# Fitting a nanobody to a helical surface with acidic edges

How can a nanobody cover a patch of oily helical surface while also satisfying the acidic side chains and exposed backbone around it? That is the problem posed by this site on the coil containing protein from Pseudomonadota. Burying hydrocarbon is favorable, but polar groups that lose their water need new partners. Every structure and outcome here comes from a structural model, so the effects are likely but untested predictions.

The target sequence is: MPHTLNNQEIVMLRAEVEMLMKERQTLLKVAGAAAVFVAELDPDKLPEDTYDAADMLAESLNNVSEETLRDSLEVVKAEIVQA

The starting nanobody is: QVQLVESGGGLVQPGGSLRLSCVASGFSLEGMLIYTMGWFRQAPGKEREGLSRIMVTLKVRTSYSDSVKGRFTISRDNAKNTVYLQMNSLKPEDTAVYYCARANGLVPRWYSFDYWGQGTQVTVSS

In silico complex, binder last:
């Protein structure tokens, strides 16, 4: 593991970080859209064939950190409702 | 481990009111984006009956069985990790043990709850 980086290594790492940041933005949009979708669901009207997927989606969203969730909702321009 | 503890039951006259509390431990209502809590009751010799459900996502949705709609109200206080059932216009047929429960995931039906409290007795009589 290098402790000292030359300019070529720094440029390569910056390009990789930029690529990962683009990928993160795409995934944030998916997560934000999923959170909004779940909020609009009426569980009494869900087809039974969708129950497992809906539960998986809800569990996945609950495992997203609060900071990442906030970022994802910002990407889709949504607000969290507190009651 | 998840634990739910009900309180607030007791003896009340017909037409009276009670407020039940359900204190949760082992998880935090503030720390969850998505959860469902519900209230159930069971009278001796009868099947357990779903009464009310609060489903929290980005929105809060509540639902009630026909037998209690208009008389009972489910609510929560996330800071106290507590869910409530306000029961008004109580009738002798409301006499039962009342249970608080948490759903495992999104809950499309009353029977999807996997975590249960020990119950609190409500008795409605003269």
């Amino acid at each position: 593991m290098p402790h000292t980086l030359n300019n070529q290594e720094i440029v390569m790492l910056r390009a990789e970080v930029e690529m990962l940041m683009k990928e993160r933005q795409t995934l944030l949009k998916v997560a934000g859209a999923a959170a909004v979708f779940v909020a609009e669901l009426d569980p009494d009207k869900l087809p039974e064939d969708t129950y497992d997927a809906a539960d998986m989606l809800a569990e996945s969203l609950n495992n997203v950190s609060e900071e990442t969730l906030r970022d994802s909702l910002e990407v889709v321009k949504a607000e969290i409702v507190q009651a | 481990q998840v634990q739910l503890v009900e309180s607030g039951g007791g003896l009340v006259q017909p037409g009276g009111s009670l407020r039940l509390s359900c204190v949760a431990s082992g998880f935090s209502l503030e720390g969850m984006l998505i959860y469902t809590m519900g209230w159930f009751r069971q009278a001796p010799g009868k099947e357990r009956e779903g009464l009310s459900r609060i489903m929290v996502t980005l929105k809060v949705r509540t639902s009630y069985s026909d037998s209690v709609k208009g008389r009972f109200t489910i609510s929560r206080d996330n800071a106290k990790n507590t869910v409530y059932l306000q029961m008004n216009s109580l009738k002798p047929e409301d006499t039962a043990v009342y249970y608080c429960a948490r759903a495992n995931g999104l809950v499309p039906r009353w029977y999807s709850f996997d975590y249960w409290g020990q119950g609190t007795q409500v008795t409605v009589s003269s």

Residues are numbered sequentially along each chain, without an antibody numbering scheme. Each candidate makes substitutions in the current lead, initially the starting nanobody, and is compared with it.

## 1. What do G31E and M55E do together?

The candidate is predicted to bind more weakly and is set aside. In the current lead, G31 in CDR1 grazes target E66, and M55 in CDR2 rests against target P43. The candidate has no reliable pose, but two new negative charges may be unwelcome on an already acidic surface.

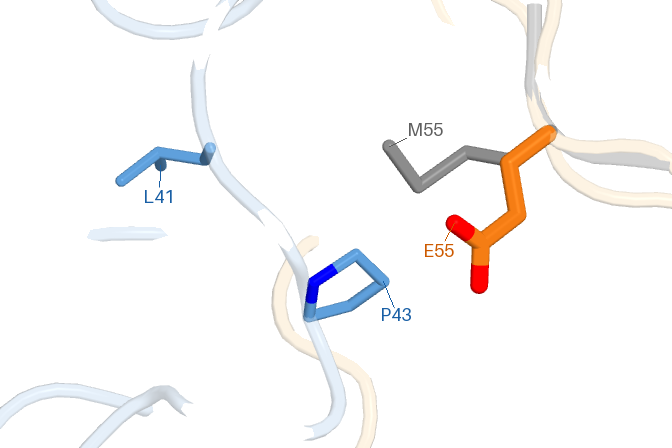
M55E is overlaid on the earlier pose near target L41 and P43, with the old side chain gray, the new one orange and target residues blue. The close-ups each come from a single predicted structure, whose polar contacts are dashed; some don't hold up in repeat predictions, and the text doesn't count them.

## 2. How does T57G fare alongside P108L?

This pair underperforms in silico. Binder T57 in CDR2 normally touches target V38 and A39, while P108 in CDR3 meets target P43 and Y51. Glycine removes a side chain and leucine releases proline's backbone constraint, so both loops may loosen, although the new contacts cannot be modelled with confidence.

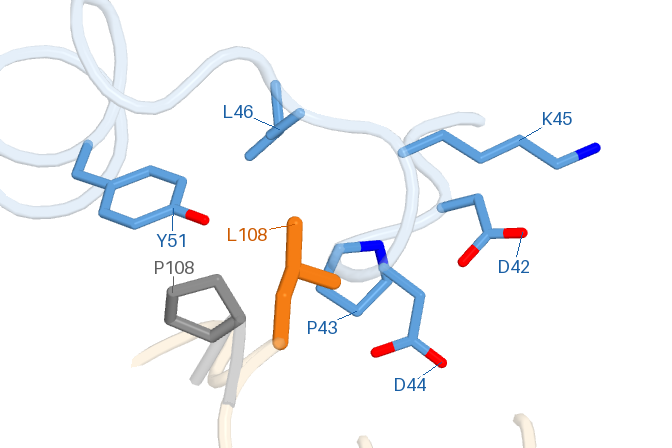
P108L is superimposed on the earlier pose beside target P43, L46 and Y51.

## 3. What follows from T57K and L106M?

Weaker binding is predicted. Binder L106 in CDR3 lies against target V38 and A54, close to the patch that T57 covers. No dependable pose emerges, but a charged lysine and a flexible methionine plausibly suit these small nonpolar groups less well.

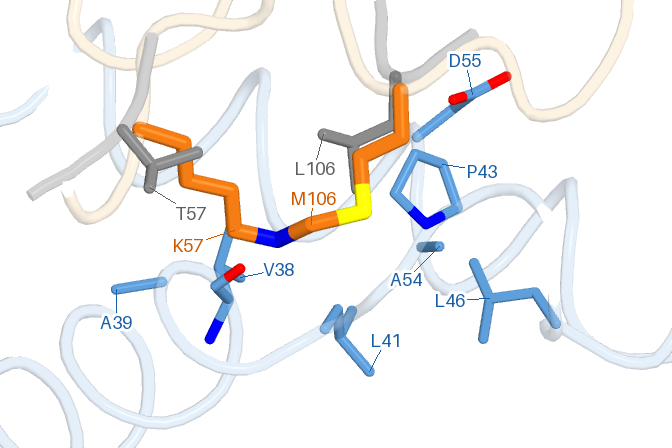
L106M and T57K are laid onto the earlier pose near target V38, A39, A54 and D55.

## 4. What happens with the aromatics I34Y and L58W?

In silico, the candidate underperforms. Binder I34 in CDR1 nestles against target V38, A58 and L61, and binder L58 in CDR2 against target A35, V36, A39 and L73. The rings may be too bulky here, though the uncertain pose leaves that unconfirmed.

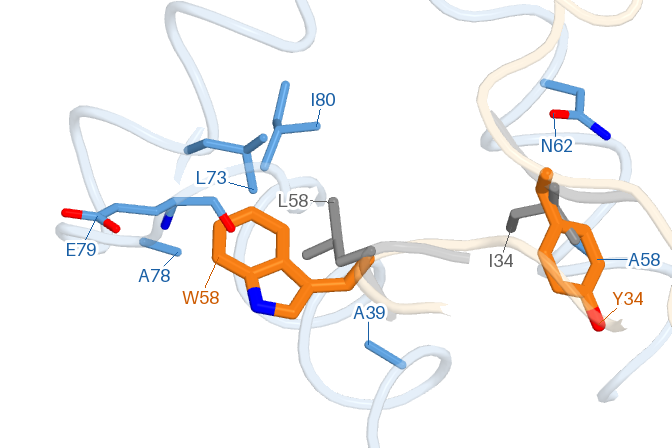
L58W and I34Y are overlaid on the earlier pose among target A39, A58, N62 and L73.

## 5. How do G31T and R61K affect the design?

The candidate is predicted to bind more tightly and becomes the current lead. Binder T31 only brushes target E66, as glycine does. In CDR2, R61 hydrogen-bonds to the backbone of target E40 and L41, whereas K61 reaches that of A39 and L41. Binder M32 also gains contact with target N62, while L106 loses target A58.

Lysine's ammonium group suits backbone carbonyls, but neither substitution is tested alone, so the credit cannot be divided.

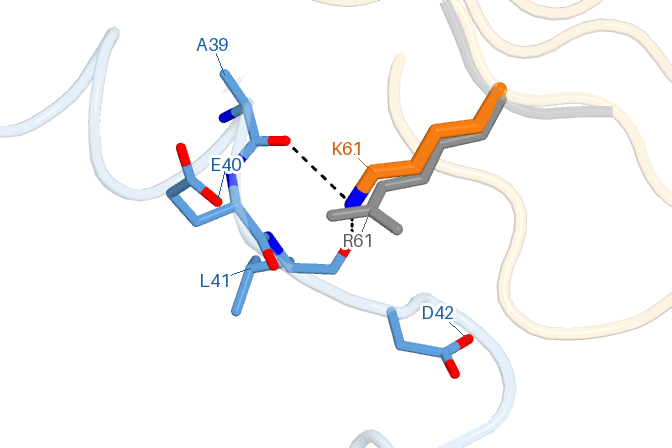
R61K appears beside target A39, E40, L41 and D42.

## 6. What comes of R53S with K61L?

This candidate is predicted to bind far more weakly. It removes the CDR2 side chains behind two polar links: the salt bridge from R53 to target D44, and the hydrogen bonds from K61 to the target backbone. Losing both positive charges is a likely cause, though no trustworthy pose is available.

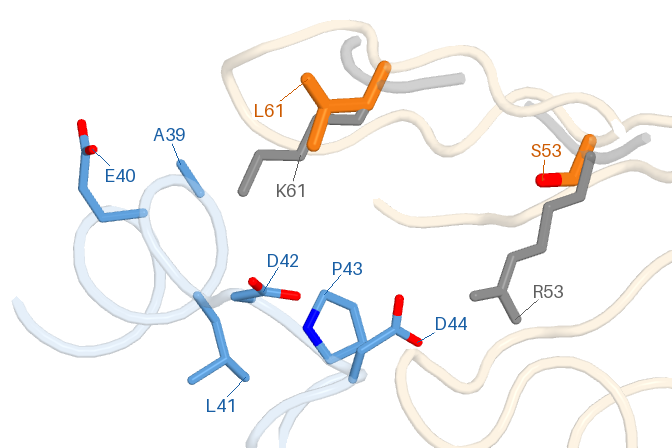
K61L and R53S are shown with the target stretch from A39 to D44.

## 7. What does L33Y do on its own?

It underperforms the current lead in silico. Binder L33 in CDR1 contacts target L61 and L69, and tyrosine keeps L69 but exchanges L61 for R70. The longer ring may give up a good fit between leucines for a less useful contact.

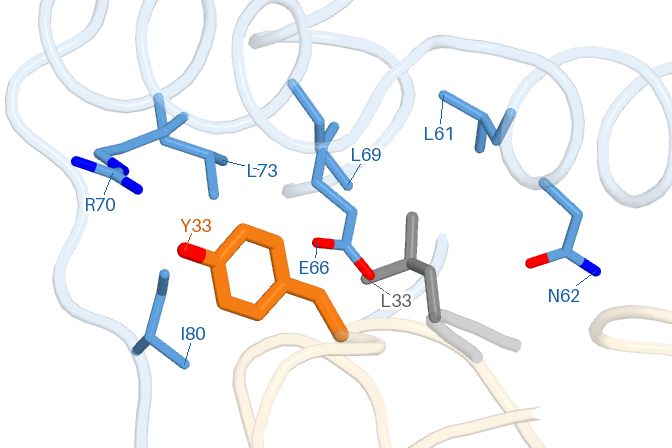
L33Y is drawn among target L61, L69 and R70.

## 8. How does K61V compare?

The valine version is predicted to bind more weakly. Its side chain cannot make lysine's hydrogen bonds to target A39 and L41, and it finds no lasting contact. The pose shifts: binder I34 trades target A58 for L69, M32 loses target N62, and L33 loses target L61. This single substitution suggests that a long hydrogen-bond donor in CDR2 helps position CDR1 too.

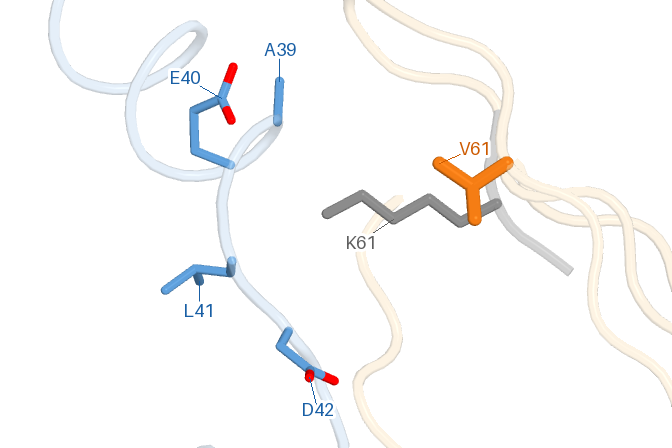
K61V is shown next to target A39, E40, L41 and D42.

## 9. What is the effect of L33H?

It outperforms in silico and is carried forward. Where leucine touches target L61 and L69, binder H33 lies against target N62 and E66 and hydrogen-bonds to the backbone of V64. Binder T31 and the backbone of M32 both gain hydrogen bonds to target E66, although M32 leaves target N62 and K61 loses its bond to target A39.

Histidine offers a compact ring with polar nitrogens, which seems to let CDR1 engage the polar edge of the site.

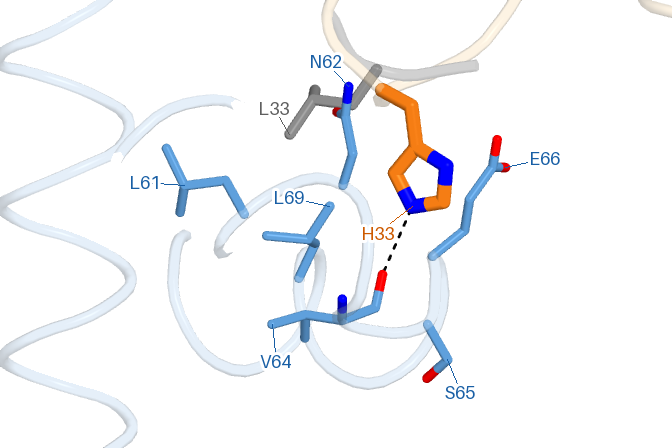
L33H appears with target N62, V64, E66 and L69.

## 10. Where do M32F and T57V leave the design?

Much weaker binding is predicted, with no reliable pose. Binder M32 in CDR1 lies along target E66, L69 and R70, where a rigid phenyl ring may fit poorly. Valine resembles T57 in shape and might be expected to suit target V38 and A39, but it lacks the hydroxyl. Either substitution could be responsible.

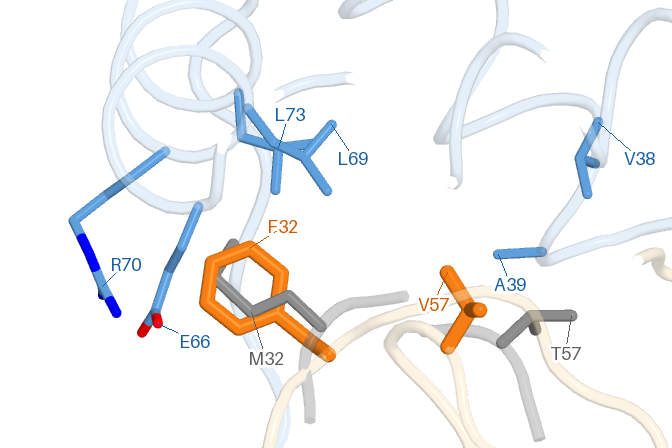
M32F and T57V are drawn with target V38, A39, E66, L69 and R70.

## 11. What do I34L and P108T change?

Together they underperform in silico. Binder I34 touches target V38, A58 and L61 and bonds through its backbone to N62, but leucine keeps only L61. Binder T108 swaps proline's packing against target L46 and Y51 for a hydrogen bond to D55. The backbone bond from M32 to target E66 also disappears. The new polar link apparently fails to repay these losses.

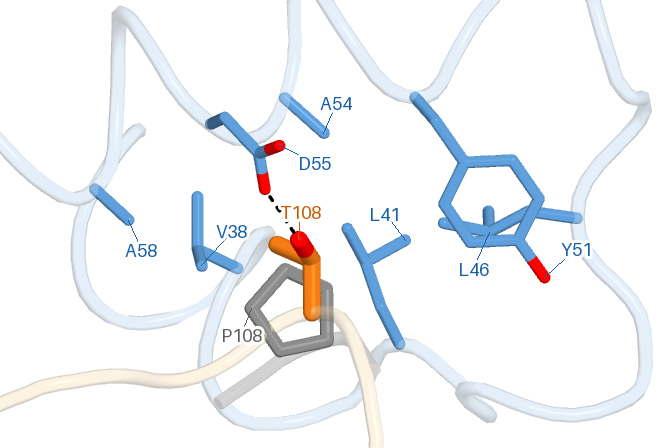
P108T is shown near target L46, Y51 and D55, with the old binder laid onto the new pose.

## 12. How does M32K fare with N104H?

The candidate underperforms by a wide margin in silico. Binder K32 holds none of methionine's contacts with target E66, L69 and R70. In CDR3, N104 only skims target N62, and histidine finds no stable partner. Binder T31 and H33 also lose their hydrogen bonds to target E66 and V64. Disruption of CDR1 is a plausible cause, though N104H may contribute.

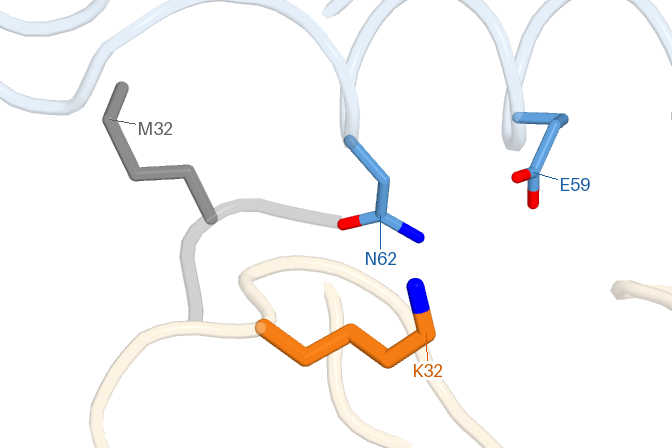
M32K appears with target E59 and N62, with the old binder superimposed on the new pose.

## 13. What results from I34T and R109T?

Binding is predicted to be far weaker, and the candidate cannot be placed confidently. Threonine puts a smaller, polar group where binder I34 covers target V38, A58 and L61. In CDR3, it replaces an arginine that leans on target Y51 and forms a salt bridge with D52. Both packing and charge pairing probably suffer.

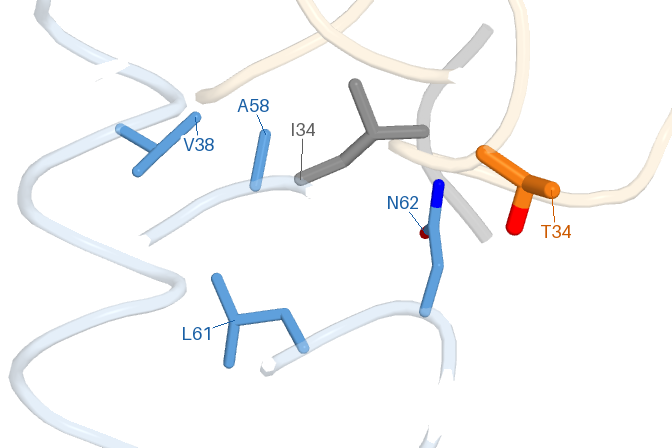
I34T is overlaid on the earlier pose beside target V38, A58, L61 and N62.

## 14. What happens with M32I and L58I?

This pair is predicted to bind more tightly, and both substitutions join the current lead. Binder I32 gives up the backbone bond to target E66 but still contacts E66, L69 and R70, adding I80. Binder I58 keeps target V36, A39 and L73, exchanges A35 for I80, and forms a backbone-to-backbone hydrogen bond with V81.

Binder T31, T57 and V60 now engage target Q82, while K59, K61 and L106 lose some packing. The two branched side chains may help hold the target's C-terminal tail, though their separate contributions are unknown.

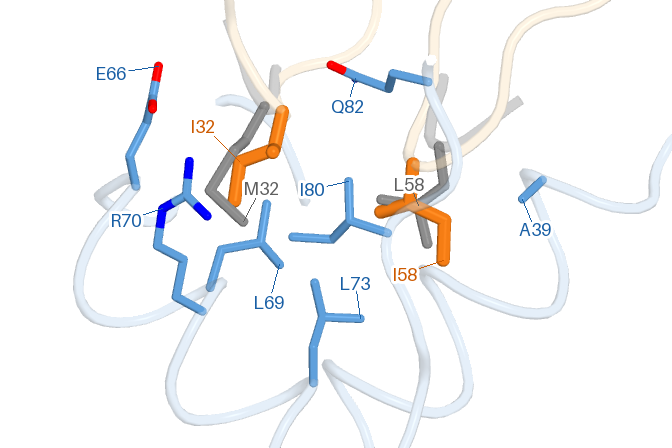
L58I and M32I are shown among target A39, L69, L73, I80 and Q82.

## 15. How do I34V and K61R compare with the current lead?

Predicted binding is about the same, so the current lead stays. Binder V34 retains target A58 and the backbone bond to N62 but loses V38 and L61. Binder K61 bonds to the backbone of target A39, E40 and L41, whereas arginine keeps only L41 and adds a salt bridge with D42. That charge pair may offset the reduced packing.

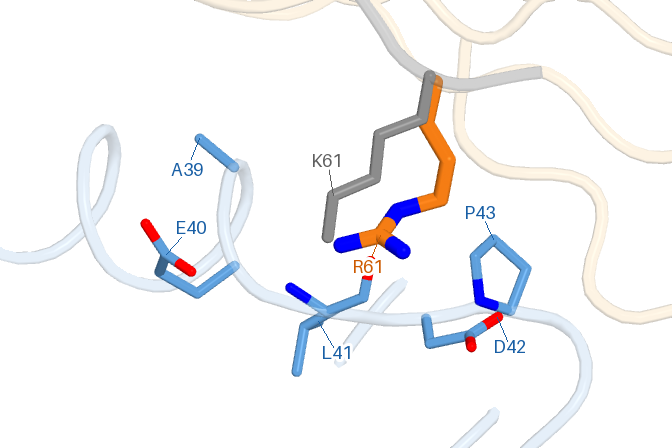
K61R is drawn beside the target stretch from A39 to P43.

## 16. What does P108L do alone?

It is predicted to bind far more weakly. Binder P108 rests on target Y51, while leucine touches P43, L46 and D55 as well, and binder K61 loses its bond to target A39. These contacts do not readily explain so large a decline. Proline's value may lie in shaping CDR3.

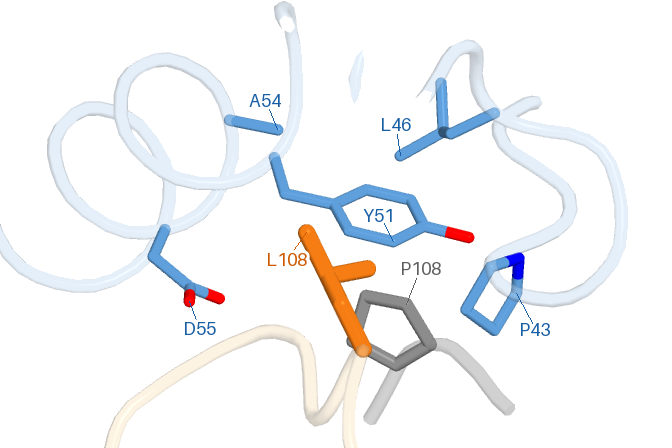
P108L appears among target P43, L46, Y51 and D55.

## 17. What follows from H33Q with R109T?

The candidate underperforms in silico. Binder Q33 bonds to the backbone of target N62, replacing histidine's packing and its bond to target V64. Binder T109 touches target Y51 but lacks arginine's salt bridge, which in the current lead is with target E48. Framework R76 also loses its bond to the backbone of target Q82. Losing the ring, the charge or both may account for the result.

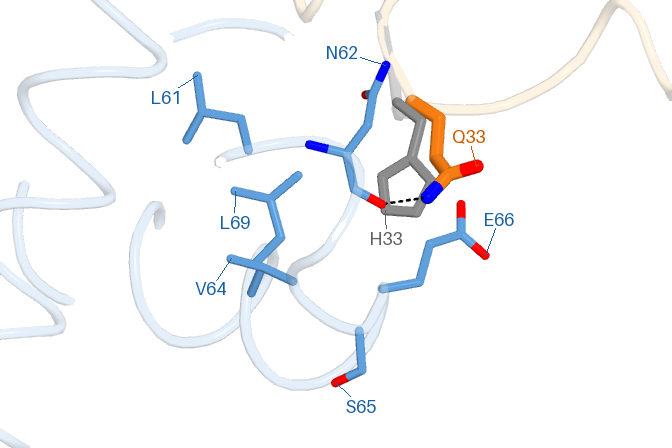
H33Q is shown with target N62, V64, S65 and E66.

## What does this target want from a binder?

The best design is candidate 14, which carries G31T, M32I, L33H, L58I and R61K. It far outperforms the starting nanobody in silico, and its interface is modelled with confidence.

Its sequence is: QVQLVESGGGLVQPGGSLRLSCVASGFSLETIHIYTMGWFRQAPGKEREGLSRIMVTIKVKTSYSDSVKGRFTISRDNAKNTVYLQMNSLKPEDTAVYYCARANGLVPRWYSFDYWGQGTQVTVSS

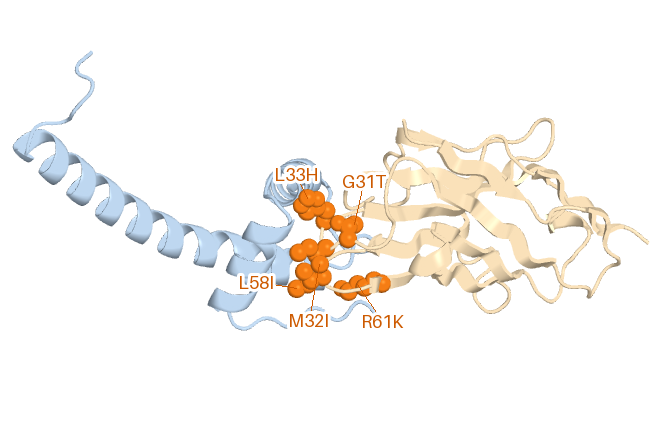
The final complex shows the target in pale blue and the binder in pale orange, with side chains that differ from the start as orange spheres.

The predictions favor aliphatic side chains over the helical surface. Binder I32 and I58 meet target L69 and L73 respectively, and both reach I80 in the tail. Binder I34 covers target V38, A58 and L61, although valine is tolerated there alongside K61R.

Around that core, they favor hydrogen bonding and positive charge. Binder H33 reaches the backbone of target V64, T31 bonds to target E66, and a long, basic side chain at binder position 61 meets the backbone around target L41. Binder R53 and R109 pair with target D44 and E48, while P108 sits against target Y51. The clearest evidence is for H33, K61 and P108, each tested by a single substitution.

The predictions argue against tyrosine at binder position 33, valine at 61 and leucine at 108. Paired substitutions also caution, less directly, against aromatics at 32, 34 and 58, lysine at 32, leucine or threonine at 34, replacing T57, adding acids, and removing the arginines that form salt bridges. Touching more of the target is not enough for tighter predicted binding, since each side chain must also suit the shape and polarity of its surroundings.